A minibinder against a HigA family antidote protein

The surface that the binder covered was built from helices and neighbouring loops, with a hydrophobic patch bordered by acidic and basic side chains. It belonged to an addiction module antidote protein of the HigA family, from Bacteroidales.

Target sequence: MNELTAYIPTHPGAVIKEELEYRQISQKKFAELVSMPYSMLNEILNGKRPVSAEFALSVEAALGISADLLGRMQTRYNFTLARKDQKTLARLDAIRNICASLL

The starting design was a 75-residue minibinder that met this surface mainly through its second helix.

Starting sequence: MSELERELLAVIRDYVERHGVEAFRRAQEENGLDLLDVAMALAQARGKPRSEREIGAALLRLMRRHPELRPFADR

Predicted starting complex, target first:
């Protein structure tokens, strides 16, 4: 895909990944610290899995990043992608048309 | 240029290197708060907490010094 508007908001996992690299903490070591399977952590850090509230609290305890801030970033990421998804847009148009006919 | 401004510029330059300056300028129009959150998260992690107001003011000063990075007008 080579589109001019194909930019992605920052997944909070990318910031956590950057901080782990900055501190030279391996993903495997961090997975042990937060009691999470390595593959699950890797998916979060690569934006393939959302940051949950429990994980966000673990990151706050370990790295000092506010869990509420991580949650805000995840919500913005989720909505930004959903609003750009063509299947979602078509579904929303259908909903609007139905609701407009009920008025 | 302040320490905060240098930190923000580094984040912006990383984005621009990966996605291009035009993508960054468009992203500011759609996701201006994204950069603020990234900057706050990194500042918190590194023991230098900054408020949204401080980061916003620094971004404004940075954009004045770097007009090529400003969001597109009318967009």
């Amino acid at each position: 895909m080579n589109e001019l508007t194909a930019y992605i908001p920052t997944h909070p996992g990318a910031v956590i990944k950057e901080e782990l690299e900055y501190r030279q903490i391996s993903q495997k070591k961090f997975a042990e610290l937060v009691s999470m399977p390595y593959s699950m952590l890797n998916e979060i850090l690569n934006g393939k899995r959302p940051v949950s509230a429990e994980f966000a609290l673990s990151v706050e305890a370990a790295l000092g990043i506010s869990a509420d801030l991580l949650g805000r970033m995840q919500t913005r990421y989720n909505f930004t992608l959903a609003r750009k998804d063509q299947k979602t847009l078509a579904r929303l148009d259908a909903i609007r048309n139905i609701c407009a006919s009920l008025l | 240029m302040s320490e905060l401004e240098r930190e923000l510029l580094a984040v912006i330059r990383d984005y621009v290197e990966r996605h291009g300056v035009e993508a960054f300028r468009r992203a500011q129009e759609e996701n201006g708060l994204d950069l603020l959150d990234v900057a706050m998260a990194l500042a918190q992690a590194r023991g230098k907490p900054r408020s949204e107001r401080e980061i916003g003011a620094a971004l404004l000063r940075l954009m004045r010094r770097h007009p090529e990075l400003r969001p597109f007008a009318d967009r």

All structures and binding outcomes here were predicted by computer, not measured. Each mutant was made from the incumbent, the best design up to that point, and compared with it. Target residues are always identified as such; all others belong to the binder.

Mutant 1 combined Ala41→Val, Ala45→Ile and Glu52→Asn. In helix 2, Ala41 had grazed target Val15, Ile65 and Leu69, while Ala45 had rested against target Glu19 and Ile65, its backbone hydrogen-bonded to target Arg23. Glu52, in helix 3, had formed a salt bridge with target Arg72. Benchmarked against the incumbent, the mutant ranked lower for predicted binding and was dropped. It could not be placed reliably on the target. Branched side chains may have crowded the alanine sites, although losing the salt bridge could also have mattered.

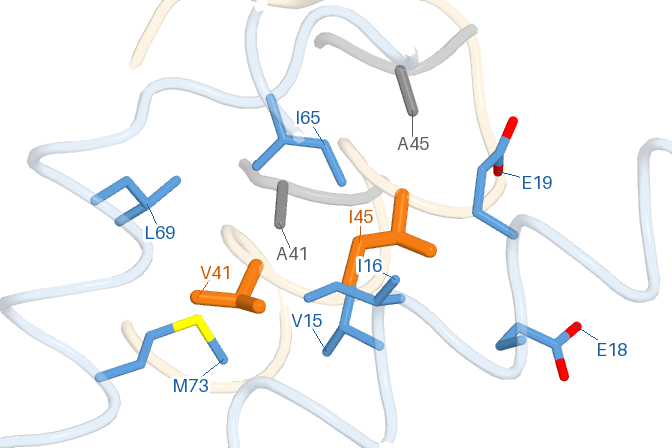
Ala45→Ile and Ala41→Val are superimposed near target Val15, Glu19, Ile65 and Leu69, with old side chains gray, new ones orange and target residues blue. The close-ups each come from a single predicted structure, whose polar contacts are dashed; some don't hold up in repeat predictions, and the text doesn't count them.

Mutant 2 paired Ala27→Asp with Asp37→Glu. Ala27, in a loop, had touched target Tyr7. Asp37, in helix 2, had lain against target Leu69 and Met73 and formed salt bridges with target Arg72 and Arg76. Once these changes were in the sequence, affinity was expected to be lower, so the incumbent stayed. No dependable bound structure emerged. Glutamate keeps aspartate's charge but reaches one carbon further, which may have spoiled the fit beside the arginines.

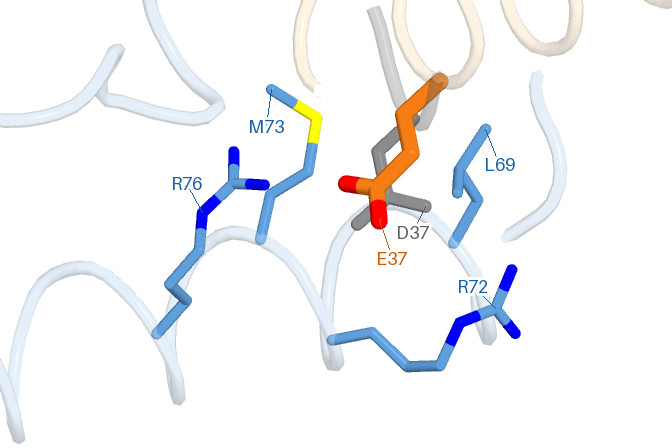
Asp37→Glu is shown with target Leu69, Met73, Arg72 and Arg76.

Mutant 3 carried Glu30→Asp, Asp34→Arg and Leu42→Ile, all in helix 2. Glu30 had touched target Tyr7 and paired with target Lys84, Asp34 had hydrogen-bonded to the backbone and side chain of target Thr10, and Leu42 had contacted target Val15. The mutant was annotated as affinity-lowering in the prediction and set aside. Its placement was uncertain. Arginine's side chain cannot accept hydrogen bonds as aspartate's does, making position 34 a plausible but unproven culprit.

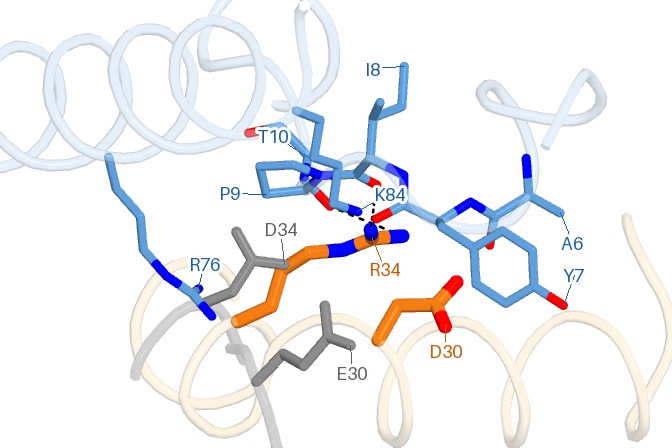
Asp34→Arg and Glu30→Asp are shown with target Tyr7, Thr10, Arg76 and Lys84.

Mutant 4 introduced Ala23→His, Ala45→Gly and Arg46→Lys. Loop residue Ala23 had made no consistent contact, Ala45 had sat against target Glu19 and Ile65, and Arg46, in helix 2, had formed a salt bridge with target Glu19 while leaning on target Tyr22. In summary, this was a predicted setback, and the incumbent remained. No clear binding mode was found. Glycine removes a methyl group and tends to loosen helices, while lysine lacks arginine's flat guanidinium group; either might have hurt.

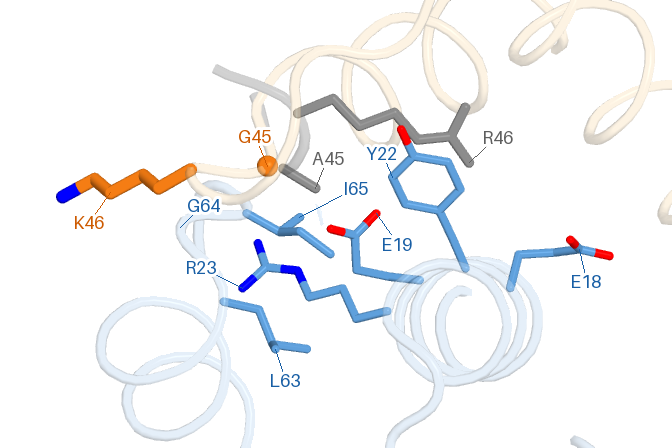
Ala45→Gly and Arg46→Lys appear beside target Glu19, Tyr22, Arg23 and Ile65.

Mutant 5 contained Arg26→Ala and Val38→Ala. Loop residue Arg26 had only brushed target Tyr7, whereas Val38, in helix 2, had nestled against target Thr10 and Val15. The computed effect on binding was negative, and neither change was kept. The complex was too uncertain to interpret, but trimming valine probably left a gap in the hydrophobic contact.

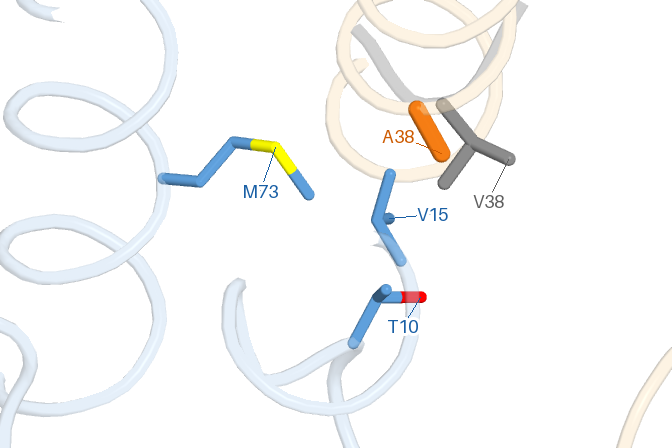
Val38→Ala is shown with target Thr10, Val15 and Met73.

Mutant 6 combined Arg26→Asp and Ala27→Asp, in the loop where Arg26 had skimmed target Tyr7 and Ala27 had rested on it. Set against the incumbent, it ranked higher for predicted binding and took its place. Asp27 still touched target Tyr7, while Asp26 had no lasting contact. Helix 1 now met target Glu18: Tyr15 lay against it, Arg18 formed a salt bridge, and Asp14 brought a like charge close. The salt bridges from Glu30 to target Lys84 and from Asp37 to target Arg72 disappeared, as did Asp34's hydrogen bond to the side chain of target Thr10. The more acidic loop may have shifted how the binder sat. Because Ala27→Asp was tolerated here, Asp37→Glu became the likelier problem in mutant 2.

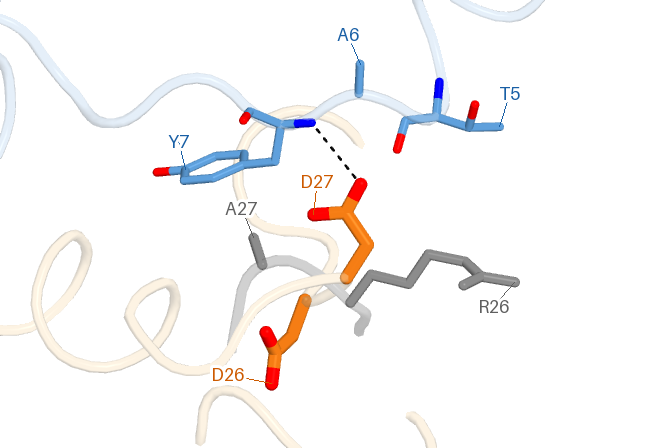
Ala27→Asp and Arg26→Asp appear near target Thr5, Ala6 and Tyr7.

Mutant 7 paired Asn31→Phe with Ala41→Ile. Asn31, in helix 2, had contacted target Tyr7, and Ala41 had lightly touched target Val15, Ile65 and Leu69. With both changes in the sequence, affinity was expected to be far lower, and the incumbent stood. No trustworthy arrangement was obtained. A light contact need not mean spare room, and isoleucine may have pushed helix 2 away, though the phenylalanine could share the blame.

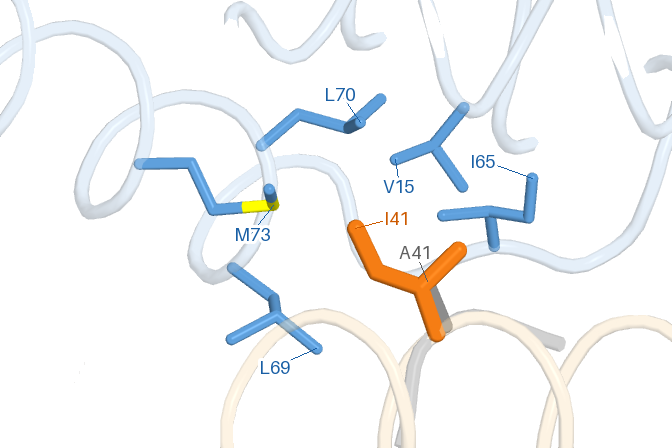
Ala41→Ile is shown among target Val15, Ile65, Leu69 and Met73.

Mutant 8 carried Glu30→Ser and Ala41→Tyr. In the incumbent, Glu30 had lain against target Arg76, hydrogen-bonding to it through the backbone, and had also bonded to target Thr80. Ala41 had faced the hydrophobic patch. The prediction marked this mutant as strongly affinity-lowering, and it was discarded. Its contacts could not be assigned. Valine, isoleucine and tyrosine at position 41 had now all accompanied losses, suggesting limited space, although none was tested alone.

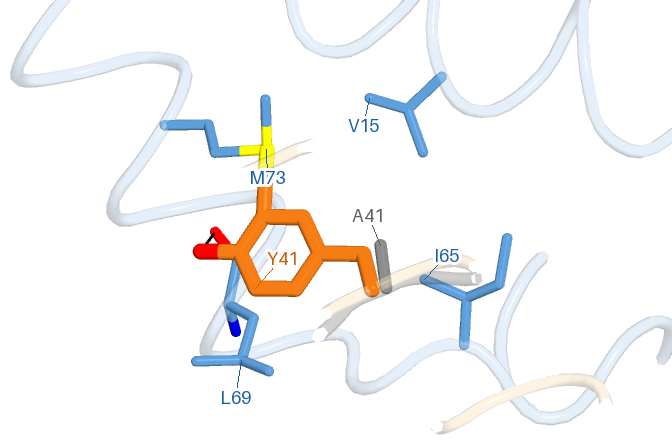
Ala41→Tyr appears with target Val15, Ile65, Leu69 and Met73.

Mutant 9 introduced Leu42→Glu, Gln44→Asn and Arg46→Leu along helix 2. Leu42 had touched target Val15, Gln44 had hydrogen-bonded to the backbone of target Ser66, and Arg46 had engaged target Glu19 and Tyr22. Overall, it was a large predicted setback and was not retained. With no reliable structure, several explanations remained: a charge beside a hydrophobic residue, a shortened hydrogen-bonding side chain, or a missing salt bridge.

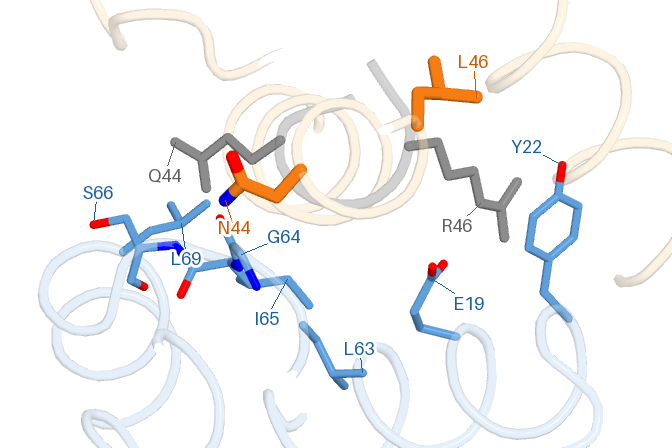
Gln44→Asn and Arg46→Leu are superimposed near target Glu19, Tyr22 and Ser66.

Mutant 10 contained Tyr15→Phe and Asn31→Ala. Tyr15 had rested on target Glu18, and Asn31 on target Tyr7. The modelled effect on binding was positive, making this the new incumbent. Phe15 only grazed target Tyr7 and Thr10. Ala31 kept the contact with target Tyr7, now joined by His19 and Ala23. Asp34 regained its hydrogen bond to the side chain of target Thr10 but lost a salt bridge with target Arg76, and His19 gave up a hydrogen bond to target Glu18. Removing polar groups may have let the binder close around the target's tyrosine ring.

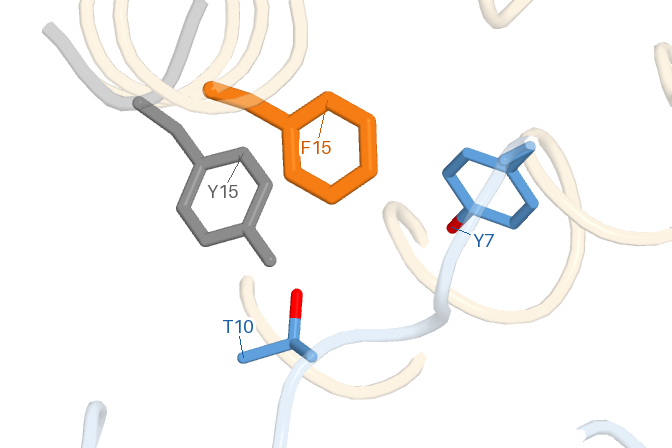
Tyr15→Phe is shown in superposition beside target Tyr7 and Thr10.

Mutant 11 combined Phe15→Ile and Ala45→Met. Phe15 had made slight contact with target Tyr7 and Thr10, and Ala45 had fitted against target Glu19 and Ile65. Compared with the incumbent, the mutant ranked far lower for predicted binding and was dropped. It found no convincing position on the target. Isoleucine, glycine and methionine had all fared poorly at position 45, consistent with a site suited to a small, helix-favoring residue.

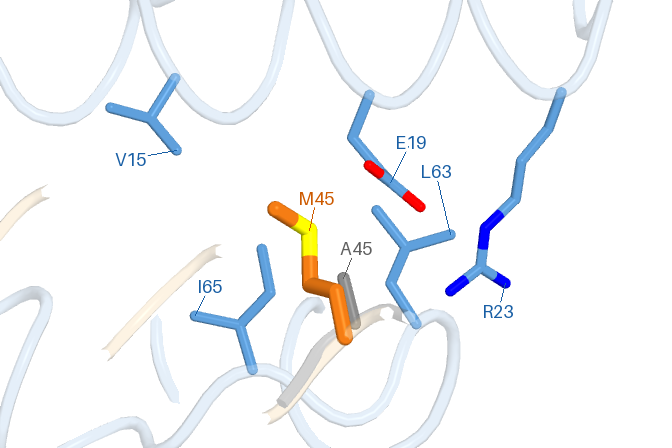
Ala45→Met appears among target Glu19, Arg23, Leu63 and Ile65.

Mutant 12 paired Ala23→Arg with Arg46→Phe. Ala23 had touched target Tyr7, while Arg46 had bridged to target Glu19 and lain against target Tyr22. Once both were in place, expected affinity was much lower, so the incumbent stayed. The bound geometry was unresolved. Phenylalanine could in principle meet a tyrosine ring but cannot form a salt bridge, and arginine at position 23 may have disturbed the packing around target Tyr7.

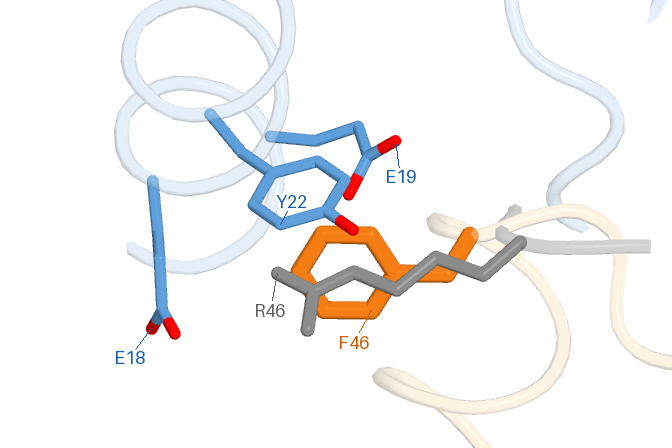
Arg46→Phe is superimposed near target Glu18, Glu19 and Tyr22.

Mutant 13 carried Asp14→Tyr and Asp34→Asn. Asp14 had sat near the like charge of target Glu18. Asp34 had contacted target Tyr7, Pro9 and Thr10, hydrogen-bonding to the tyrosine and threonine. The mutant was classed as strongly affinity-lowering in the prediction and set aside. Tyr14 rested on target Glu18, and Asn34 kept the contacts with target Pro9 and Thr10. However, Asn34, His19 and Ala23 no longer engaged target Tyr7. A carboxylate at position 34 may have helped organize that cluster, which would also fit mutant 3, but an effect of Tyr14 could not be excluded.

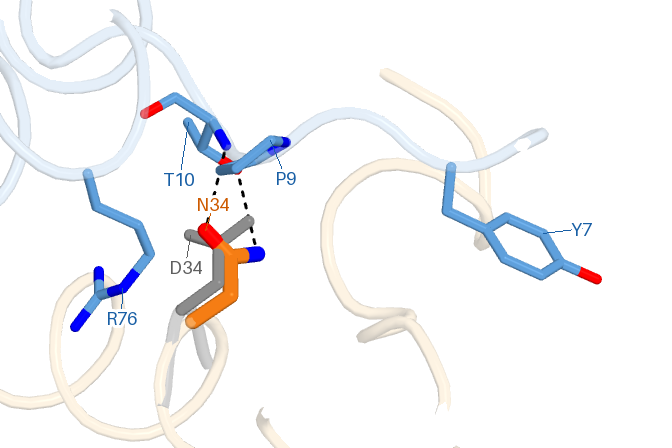
Asp34→Asn is shown with target Tyr7, Pro9, Thr10 and Arg76.

Mutant 14 introduced Arg18→Tyr, Met40→Leu and Ala45→Tyr. Arg18 had paired with target Glu18, Met40 in helix 2 had brushed target Leu69 and Arg72, and Ala45 had abutted target Glu19 and Ile65. The prediction amounted to a major setback, and nothing was carried forward. No credible complex emerged. Tyrosine was probably too bulky for position 45, and removing Arg18's charge may have added to the cost.

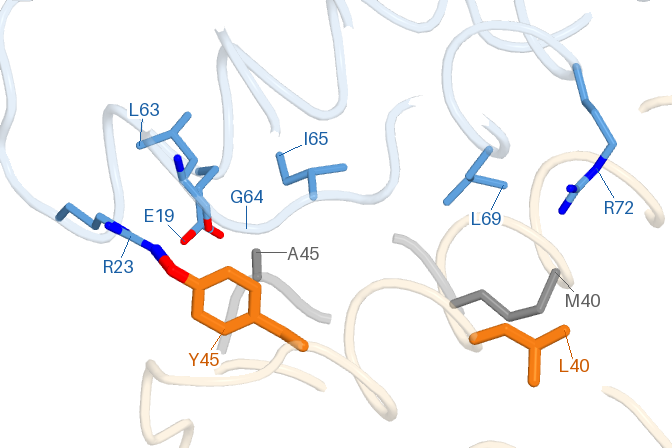
Ala45→Tyr and Met40→Leu appear with target Glu19, Ile65, Leu69 and Arg72.

Mutant 15 contained Asp27→Arg, Arg46→Lys and Glu52→Gln. Asp27 had touched target Tyr7 and formed a salt bridge with target Lys84, Arg46 had held target Glu19 and Tyr22, and Glu52 had scarcely reached target Arg72. The computed effect on binding was strongly negative, leaving the incumbent in place. The mutant's orientation was uncertain. Arg27 might have repelled target Lys84, and lysine may again have been a poor substitute at position 46.

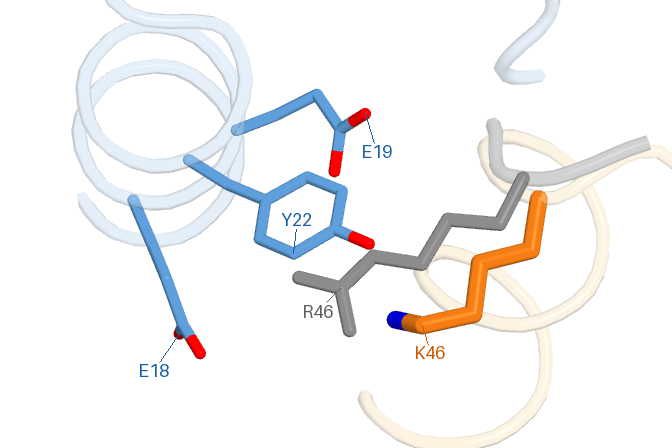
Arg46→Lys is shown beside target Glu18, Glu19 and Tyr22.

Mutant 16 combined Glu30→Phe, Val38→Ile and Arg46→His. Glu30 had contacted target Tyr7, Pro9 and Arg76 and hydrogen-bonded to target Thr80. Val38 had met target Thr10 and Val15, and Arg46 target Glu19 and Tyr22. Benchmarked against the incumbent, the mutant ranked far lower for predicted binding and was discarded. No interface could be described with confidence. Phenylalanine cannot replace glutamate's hydrogen bond, histidine is mostly uncharged, and isoleucine adds bulk, so any of them could have contributed.

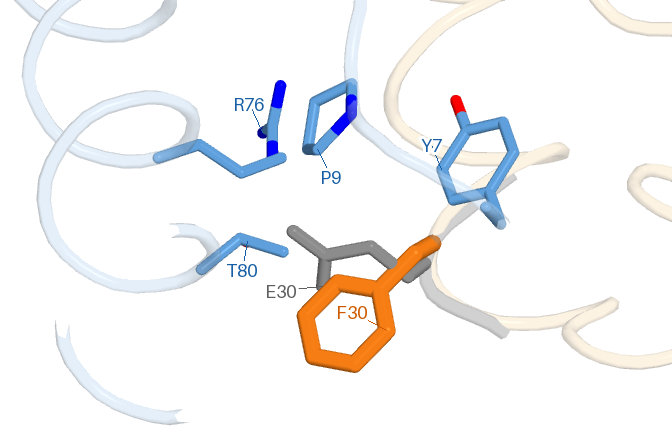
Glu30→Phe appears among target Tyr7, Pro9, Arg76 and Thr80.

Mutant 17 carried Ala31→Lys, Leu42→Tyr and Arg46→Trp. Ala31 had lain against target Tyr7, Leu42 against target Val15, and Arg46 against target Tyr22 while pairing with target Glu19. With these changes in the sequence, affinity was expected to fall sharply, and the incumbent was kept. No settled binding mode appeared. The larger residues may have crowded the interface, and tryptophan offered no charge for target Glu19.

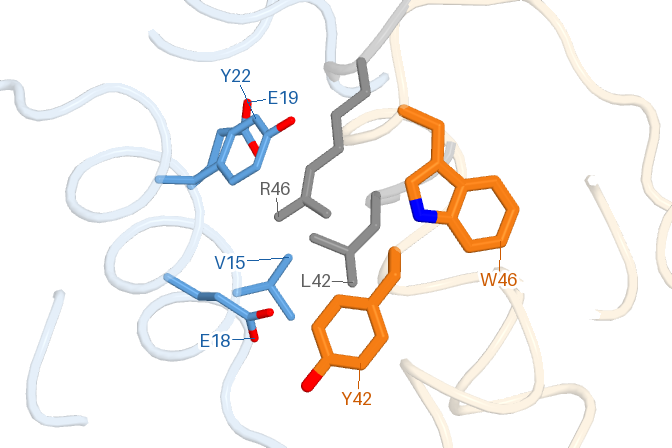
Leu42→Tyr and Arg46→Trp are superimposed near target Val15, Glu19 and Tyr22.

Mutant 18 introduced Asp14→Arg, Ala23→Ile and Gln44→Glu. Asp14 had been close to target Glu18, Ala23 had touched target Tyr7, and Gln44 had hydrogen-bonded to the backbone of target Ser66. The mutant was annotated as affinity-enhancing in the prediction and became the incumbent. Arg14 formed a salt bridge with target Glu18, Ile23 rested on target Tyr7, and Glu44 kept the hydrogen bond while also packing against target Ser66. Turning repulsion into attraction was a plausible reason, as was a larger hydrophobic surface at position 23, but the contributions could not be separated.

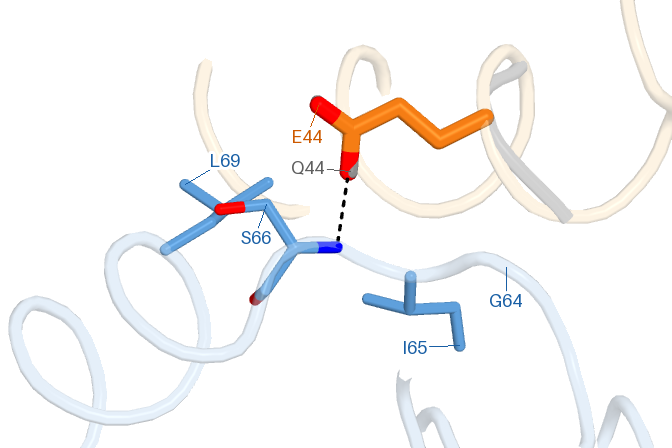
Gln44→Glu is shown with target Gly64, Ile65, Ser66 and Leu69.

Mutant 18 was the best design overall, with a confidently modelled interface and predicted binding far better than the start. It had accumulated Asp14→Arg, Tyr15→Phe, Ala23→Ile, Arg26→Asp, Ala27→Asp, Asn31→Ala and Gln44→Glu.

Final sequence: MSELERELLAVIRRFVERHGVEIFRDDQEEAGLDLLDVAMALAEARGKPRSEREIGAALLRLMRRHPELRPFADR

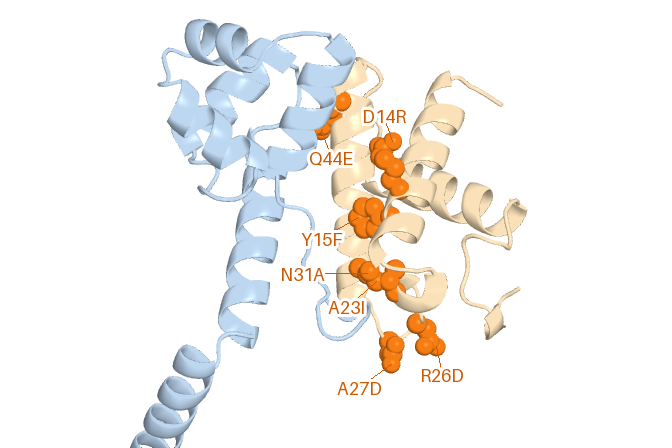
The whole final complex is shown with the target pale blue, the binder pale orange and the side chains that differ from the start as orange spheres.

Since every mutant carried several changes, the preferences of single positions remained inferences. The predictions favored keeping the core of helix 2: aspartate at 34 to hydrogen-bond with target Tyr7 and Thr10, aspartate at 37 to pair with target Arg72 and Arg76, and arginine at 46 for target Glu19 and Tyr22. Between these they favored valine at 38, leucine at 42 and small alanines at 41 and 45. Glutamates at 30 and 44 supplied hydrogen bonds to target Thr80 and the backbone of target Ser66, respectively.

The predicted gains came around that core, in designs with His19 and the nonpolar Ile23 and Ala31 against target Tyr7, an acidic loop at 26 and 27, and a positive charge facing target Glu18. The predictions argued against added bulk at 41 or 45, against replacing Arg46, and against assuming that a similar side chain, such as asparagine at 34, glutamate at 37 or lysine at 46, would do the same job.